Student: The target is the FAD assembly factor SdhE from a Rhodospirillaceae bacterium: MGETEEDLRRRLYYQAAHRGMKESDLLLGTFAKVHLPRFDATQLAEFDRLLQLQDRDILYWRLGQEPLPPEHDGPVMRLLLAFTLVAGFSISEKR

The starting binder is an antibody Fv: VH: EVQLVESGGGLVQPGGSLRLSCAASGFTLSLYLMHWVRQAPGKGLEWVASISTVFGTTSYADSVKGRFTISADTSKNTAYLQMNSLRAEDTAVYYCARNTSKGMDYWGQGTLVTVSS VL: DIQMTQSPSSLSASVGDRVTITCRASQSSPKGVAWYQQKPGKAPKLLIYSATTLHSGVPSRFSGSRSGTDFTLTISSLQPEDFATYYCQQQKGTTVTFGQGTKVEIK

Modelled complex:
């Protein structure tokens, strides 16, 4: 943890928006764009851990196809699984 | 601004075929589990079929297996229900709905399918 | 193969009454149930998900509870606009099952 909180938010947004899968980029990138500016240090740490999970698992839980394991049940994960994307909201890795 | 618009319903004879469409706007279809749910006149809700395009998974109610096929075209943001070998008991309003772990939070207006001689 | 047994199939109640609708799942399994309200000629609306969580914009007089495989929807003080049919629903994987519905009549 040698980074400022602003550097951390920038890194987490980049990681959320560049998962390498269109659905994950859109879900996690949009979620990060909406929520990262408002997260406190505890929420940022939870989101950092969340981003280490496999996209396949996150999507399974979000779609209700598998139940969320208790060890991953936290406030930020609940926000993500309940998150509603708005059409026209786009994530750009470029400019 | 989320909308689901079903179309393709109508009158068809027993043994006939019909293709329903569910045009989605205001959200990306591949980020949701999509369902067809039907309701016969004066009856309850009956789940018909589901598709998860991100995982390529489909499932069907026993009453329609082998006769109905759910599909989606993510480039058109549209789900489909191909209904073959139609029977009188398939007469219903057909809804499409999107789903997450929160359940089915948006439904279309429904399209009526009538199977009658 | 989840079956949902919903009771009662109909009930009549007065404005202000506490109304309770129950739903029993044949299997103890995934994330609990969702509850829907449907008014005549309209598509269903989500009320409660994950057995107890109130959907955004739903009045606080609605609540859900769970005891094992038994689920309950409660309307604490029935209002005239609550005249509707209510459905419970469970998801397992991509498979979905609805209860048969409960018609609530105001009177």
């Amino acid at each position: 943890m040698g980074e400022t909180e602003e550097d951390l938010r920038r890194r987490l947004y980049y990681q959320a928006a560049h998962r390498g899968m269109k659905e994950s980029d859109l879900l996690l990138g949009t979620f990060a764009k909406v929520h990262l500016p408002r997260f406190d240090a505890t929420q940022l740490a939870e989101f950092d851990r969340l981003l280490q999970l496999q996209d396949r698992d996150i999507l399974y839980w979000r779609l209700g196809q598998e139940p969320l394991p208790p060890e991953h049940d936290g406030p930020v994960m609940r926000l993500l699984l309940a998150f509603t994307l708005v059409a026209g909201f786009s994530i750009s890795e470029k400019r | 601004e989320v909308q689901l618009v079903e179309s393709g319903g109508g009158l068809v004879q027993p043994g006939g075929s019909l293709r329903l469409s569910c045009a989605a706007s205001g959200f990306t279809l591949s980020l949701y589990l999509m369902h067809w749910v039907r309701q016969a006149p004066g009856k309850g809700l009956e789940w018909v079929a589901s598709i998860s395009t991100v995982f390529g998974t489909t499932s069907y109610a026993d009453s329609v297996k082998g006769r109905f096929t759910i599909s989606a075209d993510t480039s058109k943001n549209t789900a489909y229900l191909q209904m073959n070998s139609l029977r009188a008991e398939d007469t219903a309003v057909y809804y499409c709905a999107r789903n997450t772990s929160k359940g089915m939070d948006y439904w279309g207006q429904g399209t009526l399918v009538t199977v009658s001689s | 193969d989840i079956q949902m047994t919903q009771s009662p199939s109909s009930l009549s109640a007065s404005v202000g009454d506490r109304v309770t609708i129950t739903c029993r799942a044949s299997q103890s399994s995934p994330k609990g149930v969702a509850w829907y309200q449907q008014k005549p000629g309209k598509a269903p609306k989500l009320l409660i998900y994950s057995a107890t969580t109130l959907h955004s914009g739903v009045p606080s007089r609605f609540s859900g509870s769970r005891s094992g495989t038994d689920f309950t929807l409660t309307i604490s003080s029935l209002q005239p606009e609550d005249f509707a049919t209510y459905y419970c629903q469970q998801q397992k994987g991509t498979t979905v099952t609805f209860g048969q519905g409960t018609k609530v009549e105001i009177k």

How does it sit on SdhE?

Tutor: Every structure and outcome here is computed, and nothing is measured. Binder residues are marked HC for heavy chain or LC for light chain, numbered sequentially along each.

HC Phe55 lies against target Arg56, Leu59, Tyr60 and Leu63, while HC Leu31 meets target Glu23, Leu26 and Leu85. Target Arg62 makes hydrogen bonds with HC Tyr32 and HC Ser101. Further along, LC Gln91 bonds to the backbone of target Leu63 and Gly64, and HC Ser52 to target Gln65. This is the baseline, and a candidate's swaps carry forward only if it comes out ahead.

Student: What happens with asparagine in place of LC Gly32?

Tutor: Predicted binding is much weaker. The glycine has no stable contact with the target, and the candidate cannot be placed reliably, so the contacts offer no explanation.

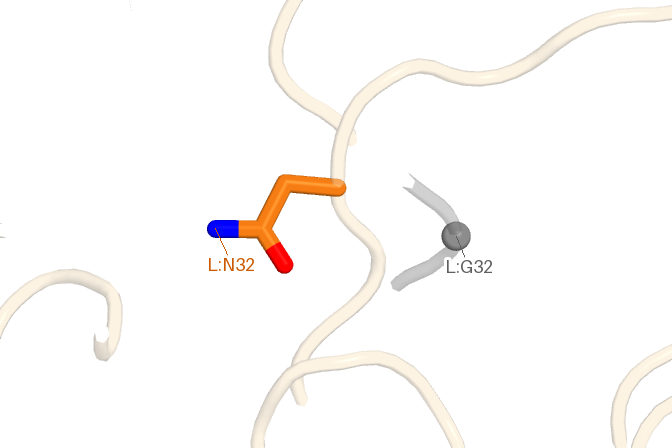
Asparagine in place of LC Gly32, overlaid on the baseline pose, with old side chains gray, new ones orange and target residues blue, though none is near enough to appear here. In every panel, a dashed line is a polar contact in that particular model; the text counts only contacts that most of the models share.

Student: What about glycine, arginine, isoleucine and arginine in place of HC Ser30, Tyr32, Thr100 and Ser101, respectively?

Tutor: That comes out far behind in the prediction. In the baseline, HC Ser30 bonds to target Glu23 and the other three engage target Arg62. The candidate has no trustworthy pose. Two added positive charges near that arginine may be repelled, but no single swap can be blamed.

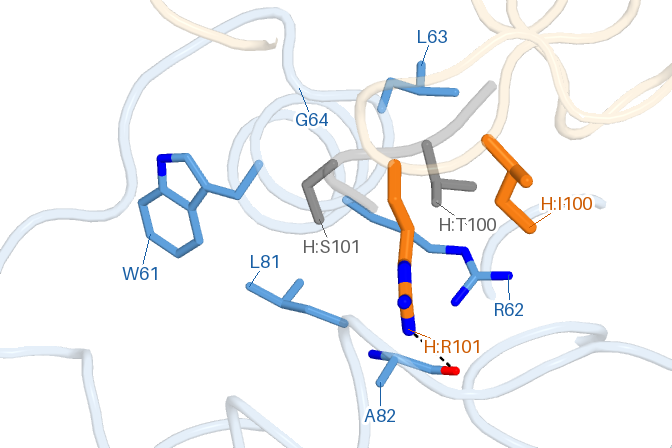
Arginine and isoleucine in place of HC Ser101 and Thr100, with target Trp61, Arg62, Leu63 and Leu81.

Student: And phenylalanine in place of both HC Leu31 and Val54, with glutamine in place of both HC Tyr32 and Lys102?

Tutor: The set is predicted to impair binding. HC Phe31 keeps the leucine's partners, and HC Phe54 reaches beyond target Glu23 to Met21 and Leu59. However, HC Gln32 loses the hydrogen bond to target Arg62, and HC Gln102 loses touch with target Ala82. Extra contact in one place may not repay losses in others.

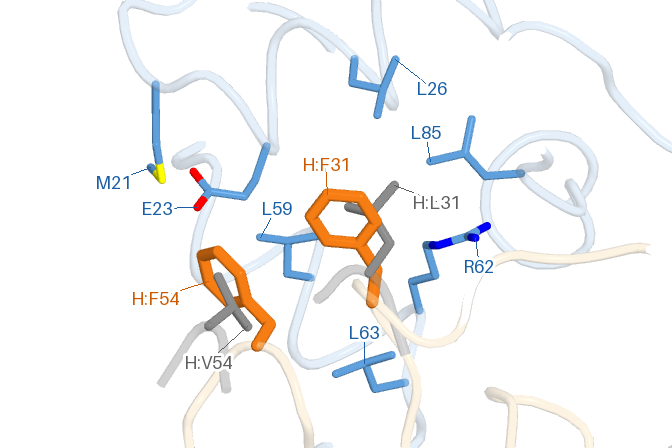
Phenylalanine in place of HC Leu31 and Val54, with target Met21, Glu23, Leu26, Leu59 and Leu85.

Student: How does threonine in place of HC Ser52 fare?

Tutor: Predicted binding is weaker. Threonine keeps the hydrogen bond to target Gln65 and also rests against it, but HC Ser30 lets go of target Glu23. The added methyl group may shift the fit.

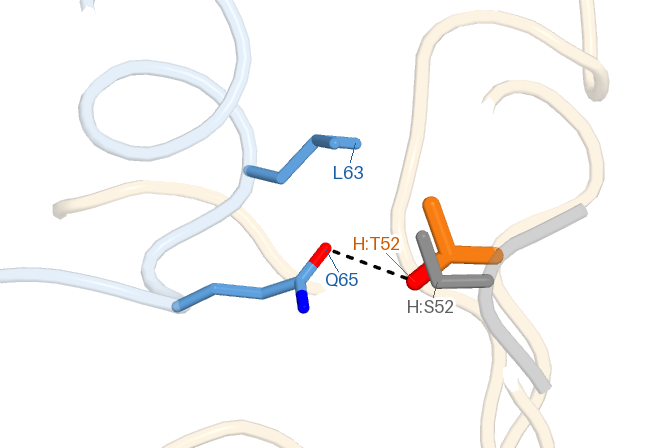
Threonine in place of HC Ser52, with target Leu63 and Gln65.

Student: And isoleucine in place of HC Ser52?

Tutor: It falls far behind in the prediction, with no dependable pose. Isoleucine branches like threonine, but is larger and has no hydroxyl to offer target Gln65. Together, the two candidates suggest that this position suits a small, polar side chain.

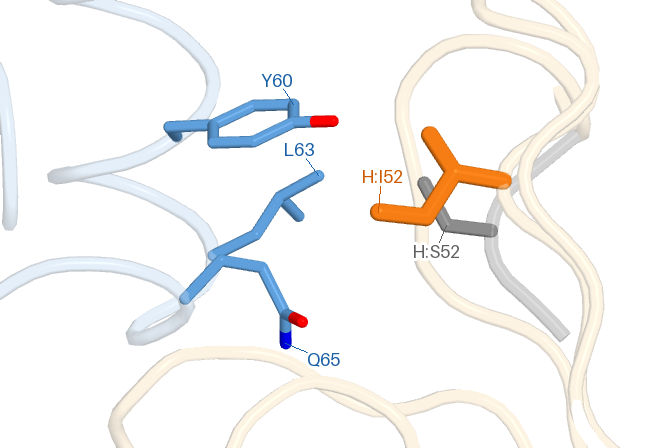
Isoleucine in place of HC Ser52, with target Tyr60, Leu63 and Gln65.

Student: What of phenylalanine in place of HC Thr28 and glutamine in place of HC Ser101?

Tutor: Predicted binding is stronger, and this becomes the baseline. Where threonine meets only target Leu26, the ring also covers Leu85 and Ala87, a nonpolar patch. HC Gln101 retains the backbone bond with target Arg62 and extends to Leu81. Elsewhere, HC Leu33 and Asn99 engage target Leu63, while HC Ser30 and Lys102 lose contacts. Both larger side chains plausibly bury more surface, though their contributions cannot be separated.

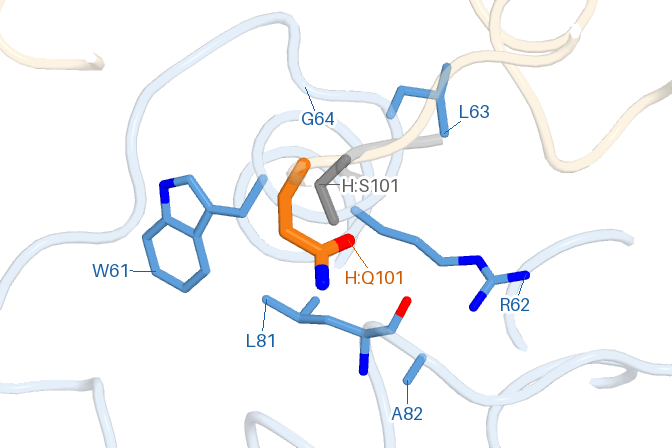
Glutamine in place of HC Ser101, with target Trp61, Arg62, Leu81 and Ala82.

Student: Suppose phenylalanine goes in place of HC Leu31 and arginine in place of HC Tyr32?

Tutor: That is predicted to impair binding severely. HC Arg32 bonds to the backbone of target Arg62 and Leu81, but unlike tyrosine it brings a positive charge close to that target arginine. HC Phe31 picks up target Leu26 as HC Phe28 loses it, and HC Gln101 loses its backbone bond with target Arg62. Repulsion and crowding could both contribute.

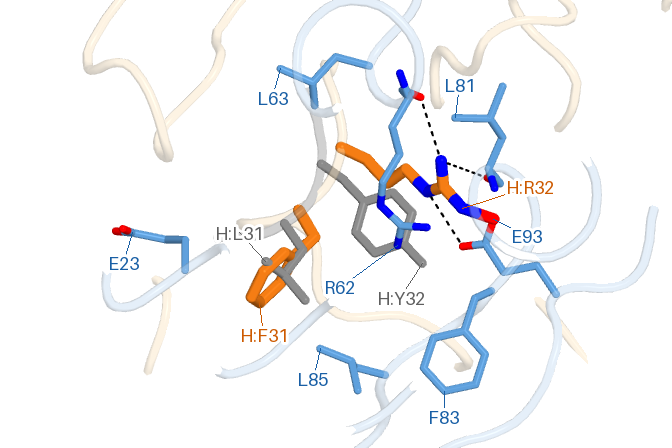
Phenylalanine and arginine in place of HC Leu31 and Tyr32, with target Glu23, Arg62, Leu81 and Leu85.

Student: What does serine in place of HC Tyr32 do?

Tutor: It comes out behind in the prediction. Tyrosine both bonds to target Arg62 and lies against it, whereas serine only grazes target Leu63. Serine has a hydroxyl too, but is probably too short to deliver it.

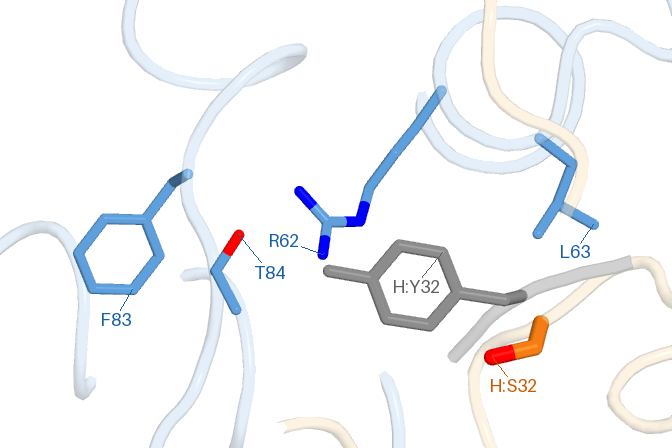
Serine in place of HC Tyr32, with target Arg62, Leu63, Phe83 and Thr84.

Student: How about methionine, asparagine, lysine and leucine in place of LC Lys31, Gly32, Gly93 and Thr94, respectively?

Tutor: The combination is predicted to improve binding, so all four join the baseline. LC Leu94 sits against target Gln65 as threonine does, and LC Lys93 only brushes target Gly64, Gln65 and Glu66. LC Met31 gives up a bond to the backbone of target Gly64, and LC Asn32 has no lasting contact. Meanwhile, target Arg62 trades HC Tyr32 for HC Thr100 and the backbone of HC Leu31.

These contacts do not single out a cause. Notice that the asparagine, so costly alone in the starting design, is tolerated in this setting.

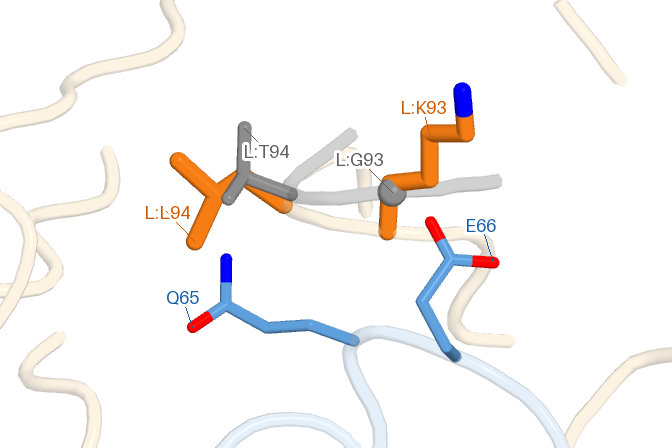
Lysine and leucine in place of LC Gly93 and Thr94, with target Gln65 and Glu66.

Student: And methionine in place of HC Lys102?

Tutor: It comes out ahead in the prediction and is kept. Lysine touches target Ala82 and bonds to its backbone, while methionine keeps only the packing. A flexible, uncharged chain may suit this spot because it can be buried without the cost of stripping water from a charge.

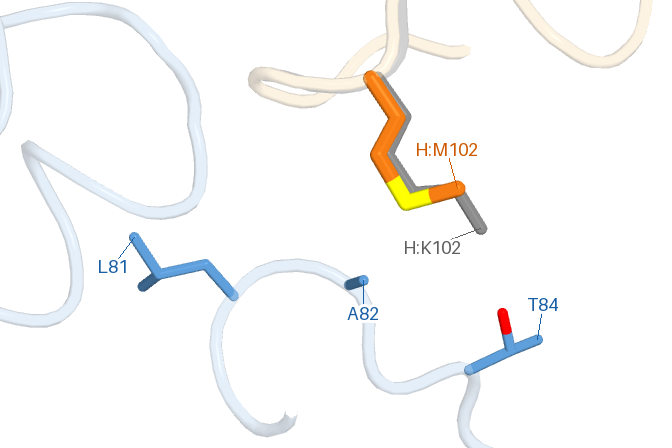
Methionine in place of HC Lys102, with target Leu81, Ala82 and Thr84.

Student: What about serine in place of HC Gly26 with leucine in place of HC Met104?

Tutor: Predicted binding is weaker. HC Ser26 preserves the backbone bond with target Ala87, and neither residue at HC position 104 holds a target contact. The contacts leave this loss unexplained.

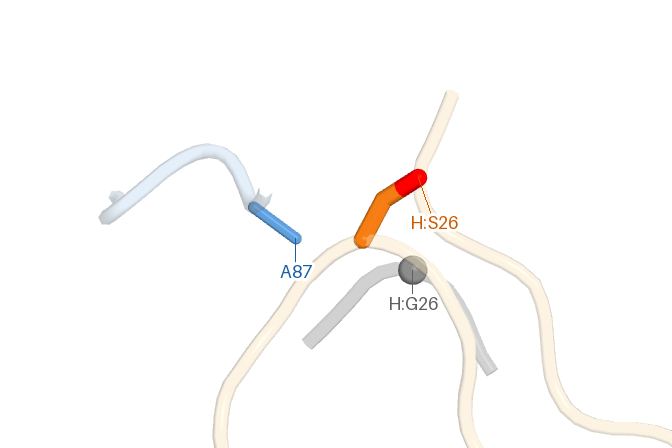
Serine in place of HC Gly26, with target Ala87.

Student: How does phenylalanine in place of HC Leu31 do by itself?

Tutor: It lands far behind in the prediction. The ring keeps target Glu23, Leu26 and Leu85 and adds Leu27, but the leucine's backbone bond to target Arg62 disappears. HC Thr100 also leaves that arginine, and HC Gln101 and LC Gln91 lose bonds to target Leu81 and Leu63, respectively. The ring may be too bulky, disturbing the surrounding interface.

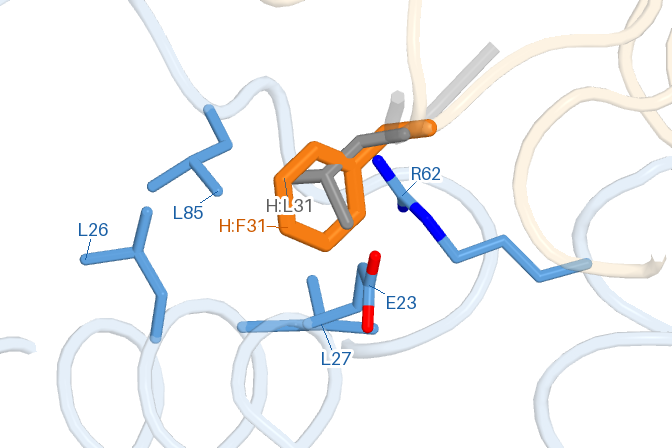
Phenylalanine in place of HC Leu31, with target Glu23, Leu26, Leu27, Arg62 and Leu85.

Student: And serine in place of HC Gln101 with isoleucine in place of HC Met102?

Tutor: The pair is predicted to impair binding. Serine still bonds to the backbone of target Arg62 but no longer reaches Leu81, and isoleucine loses target Ala82. Reach seems to matter along this stretch, although neither swap is isolated.

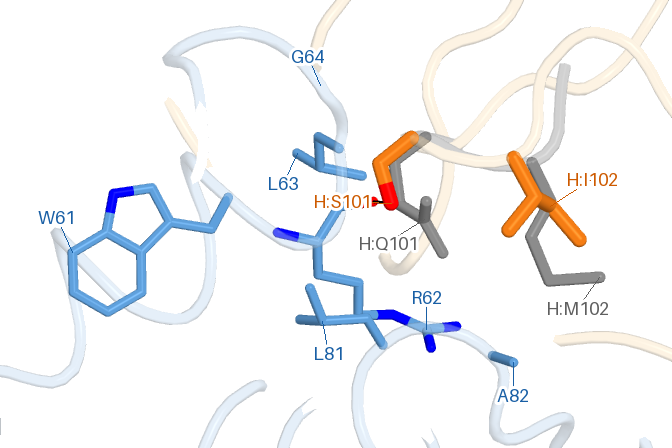
Serine and isoleucine in place of HC Gln101 and Met102, with target Arg62, Leu81 and Ala82.

Student: What of alanine, isoleucine, histidine and tyrosine in place of HC Phe27, Phe28, Val54 and Asn99, respectively?

Tutor: This candidate comes out behind in the prediction. HC Ile28 misses target Ala87, HC Ala27 loses the ring's faint contacts, and HC His54 meets target Met21 and Leu59 instead of Glu23. HC Tyr99, like asparagine, only skims target Leu63. LC Lys93 gains a salt bridge with target Glu66, but HC Leu33 and Ser52 lose target Gln65. The scattered losses apparently outweigh the gains.

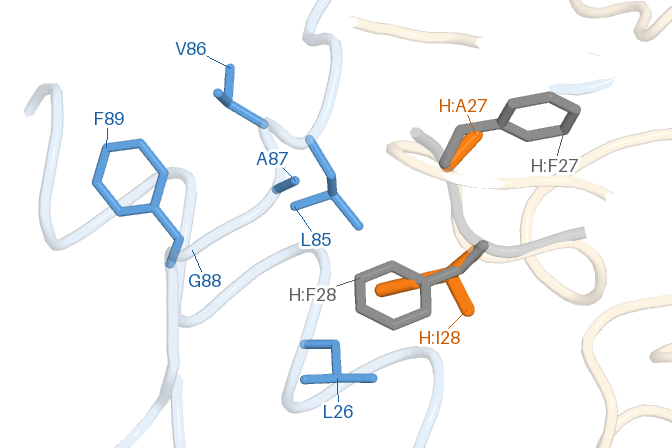
Isoleucine and alanine in place of HC Phe28 and Phe27, with target Leu26, Leu85, Val86 and Ala87.

Student: What does serine in place of HC Gly26 do alone?

Tutor: Predicted binding is essentially unchanged, and the baseline keeps glycine. The backbone bond with target Ala87 gives way to glancing contact with Leu85, Val86 and Ala87, so that bond seems dispensable. The earlier paired loss therefore probably involves HC Leu104, alone or in combination.

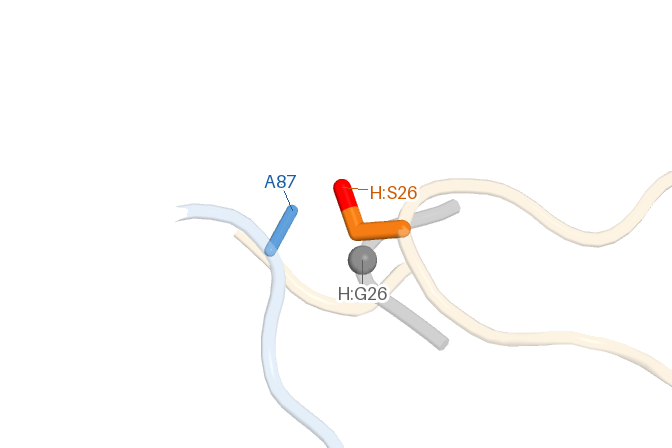
Serine in place of HC Gly26, beside target Ala87.

Student: And phenylalanine in place of HC Leu31 with histidine in place of LC Asn32?

Tutor: Predicted binding is much weaker. Neither residue at LC position 32 engages the target steadily. HC Phe31 again adds target Leu27 and loses the bond to Arg62, while HC Phe28 slips off target Leu26 and HC Leu33 and Ser52 release target Gln65. Given its effect alone, the new ring is the likely cause.

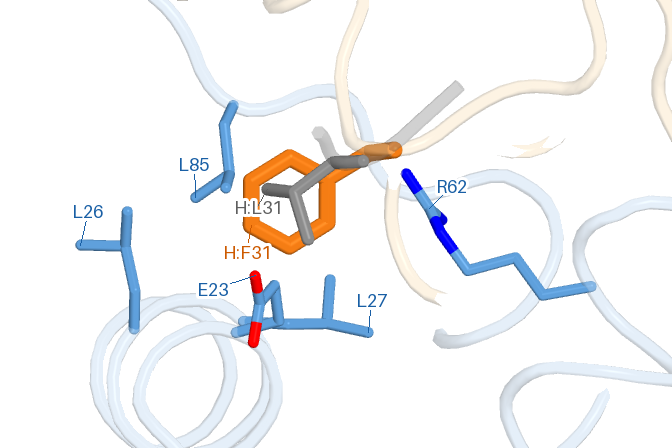
Phenylalanine in place of HC Leu31, among target Glu23, Leu26, Leu27, Arg62 and Leu85.

Student: Which design is best overall?

Tutor: The baseline that gains HC Met102, whose predicted binding is much stronger than the starting design's: VH: EVQLVESGGGLVQPGGSLRLSCAASGFFLSLYLMHWVRQAPGKGLEWVASISTVFGTTSYADSVKGRFTISADTSKNTAYLQMNSLRAEDTAVYYCARNTQMGMDYWGQGTLVTVSS VL: DIQMTQSPSSLSASVGDRVTITCRASQSSPMNVAWYQQKPGKAPKLLIYSATTLHSGVPSRFSGSRSGTDFTLTISSLQPEDFATYYCQQQKKLTVTFGQGTKVEIK

It carries HC Phe28, Gln101 and Met102 with LC Met31, Asn32, Lys93 and Leu94, and its interface is modelled with confidence.

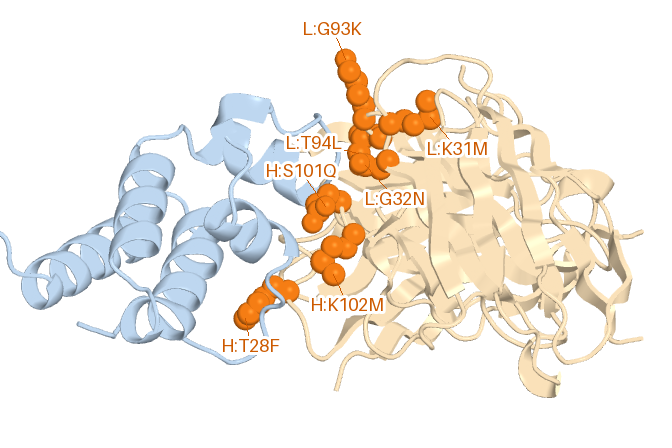
The whole final complex, with the target pale blue, the binder pale orange and the side chains that differ from the start as orange spheres.

Student: So what does this target want from a binder?

Tutor: The predictions favor nonpolar cover for target Leu26, Leu85 and Ala87, with a ring at HC position 28 and leucine at HC position 31. They favor long, uncharged side chains at HC positions 101 and 102, reaching target Leu81 and Ala82 while preserving the backbone bond with target Arg62. HC position 52 does best with a small hydroxyl side chain facing target Gln65, and HC position 32 with tyrosine. HC Phe55 and LC Gln91 also carry the modelled interface around target Leu63, though no candidate tests them.

They disfavor phenylalanine at HC position 31, branching at HC position 52 and, less certainly, positive charge beside target Arg62. An added contact is most promising when the neighboring bonds and packing survive it.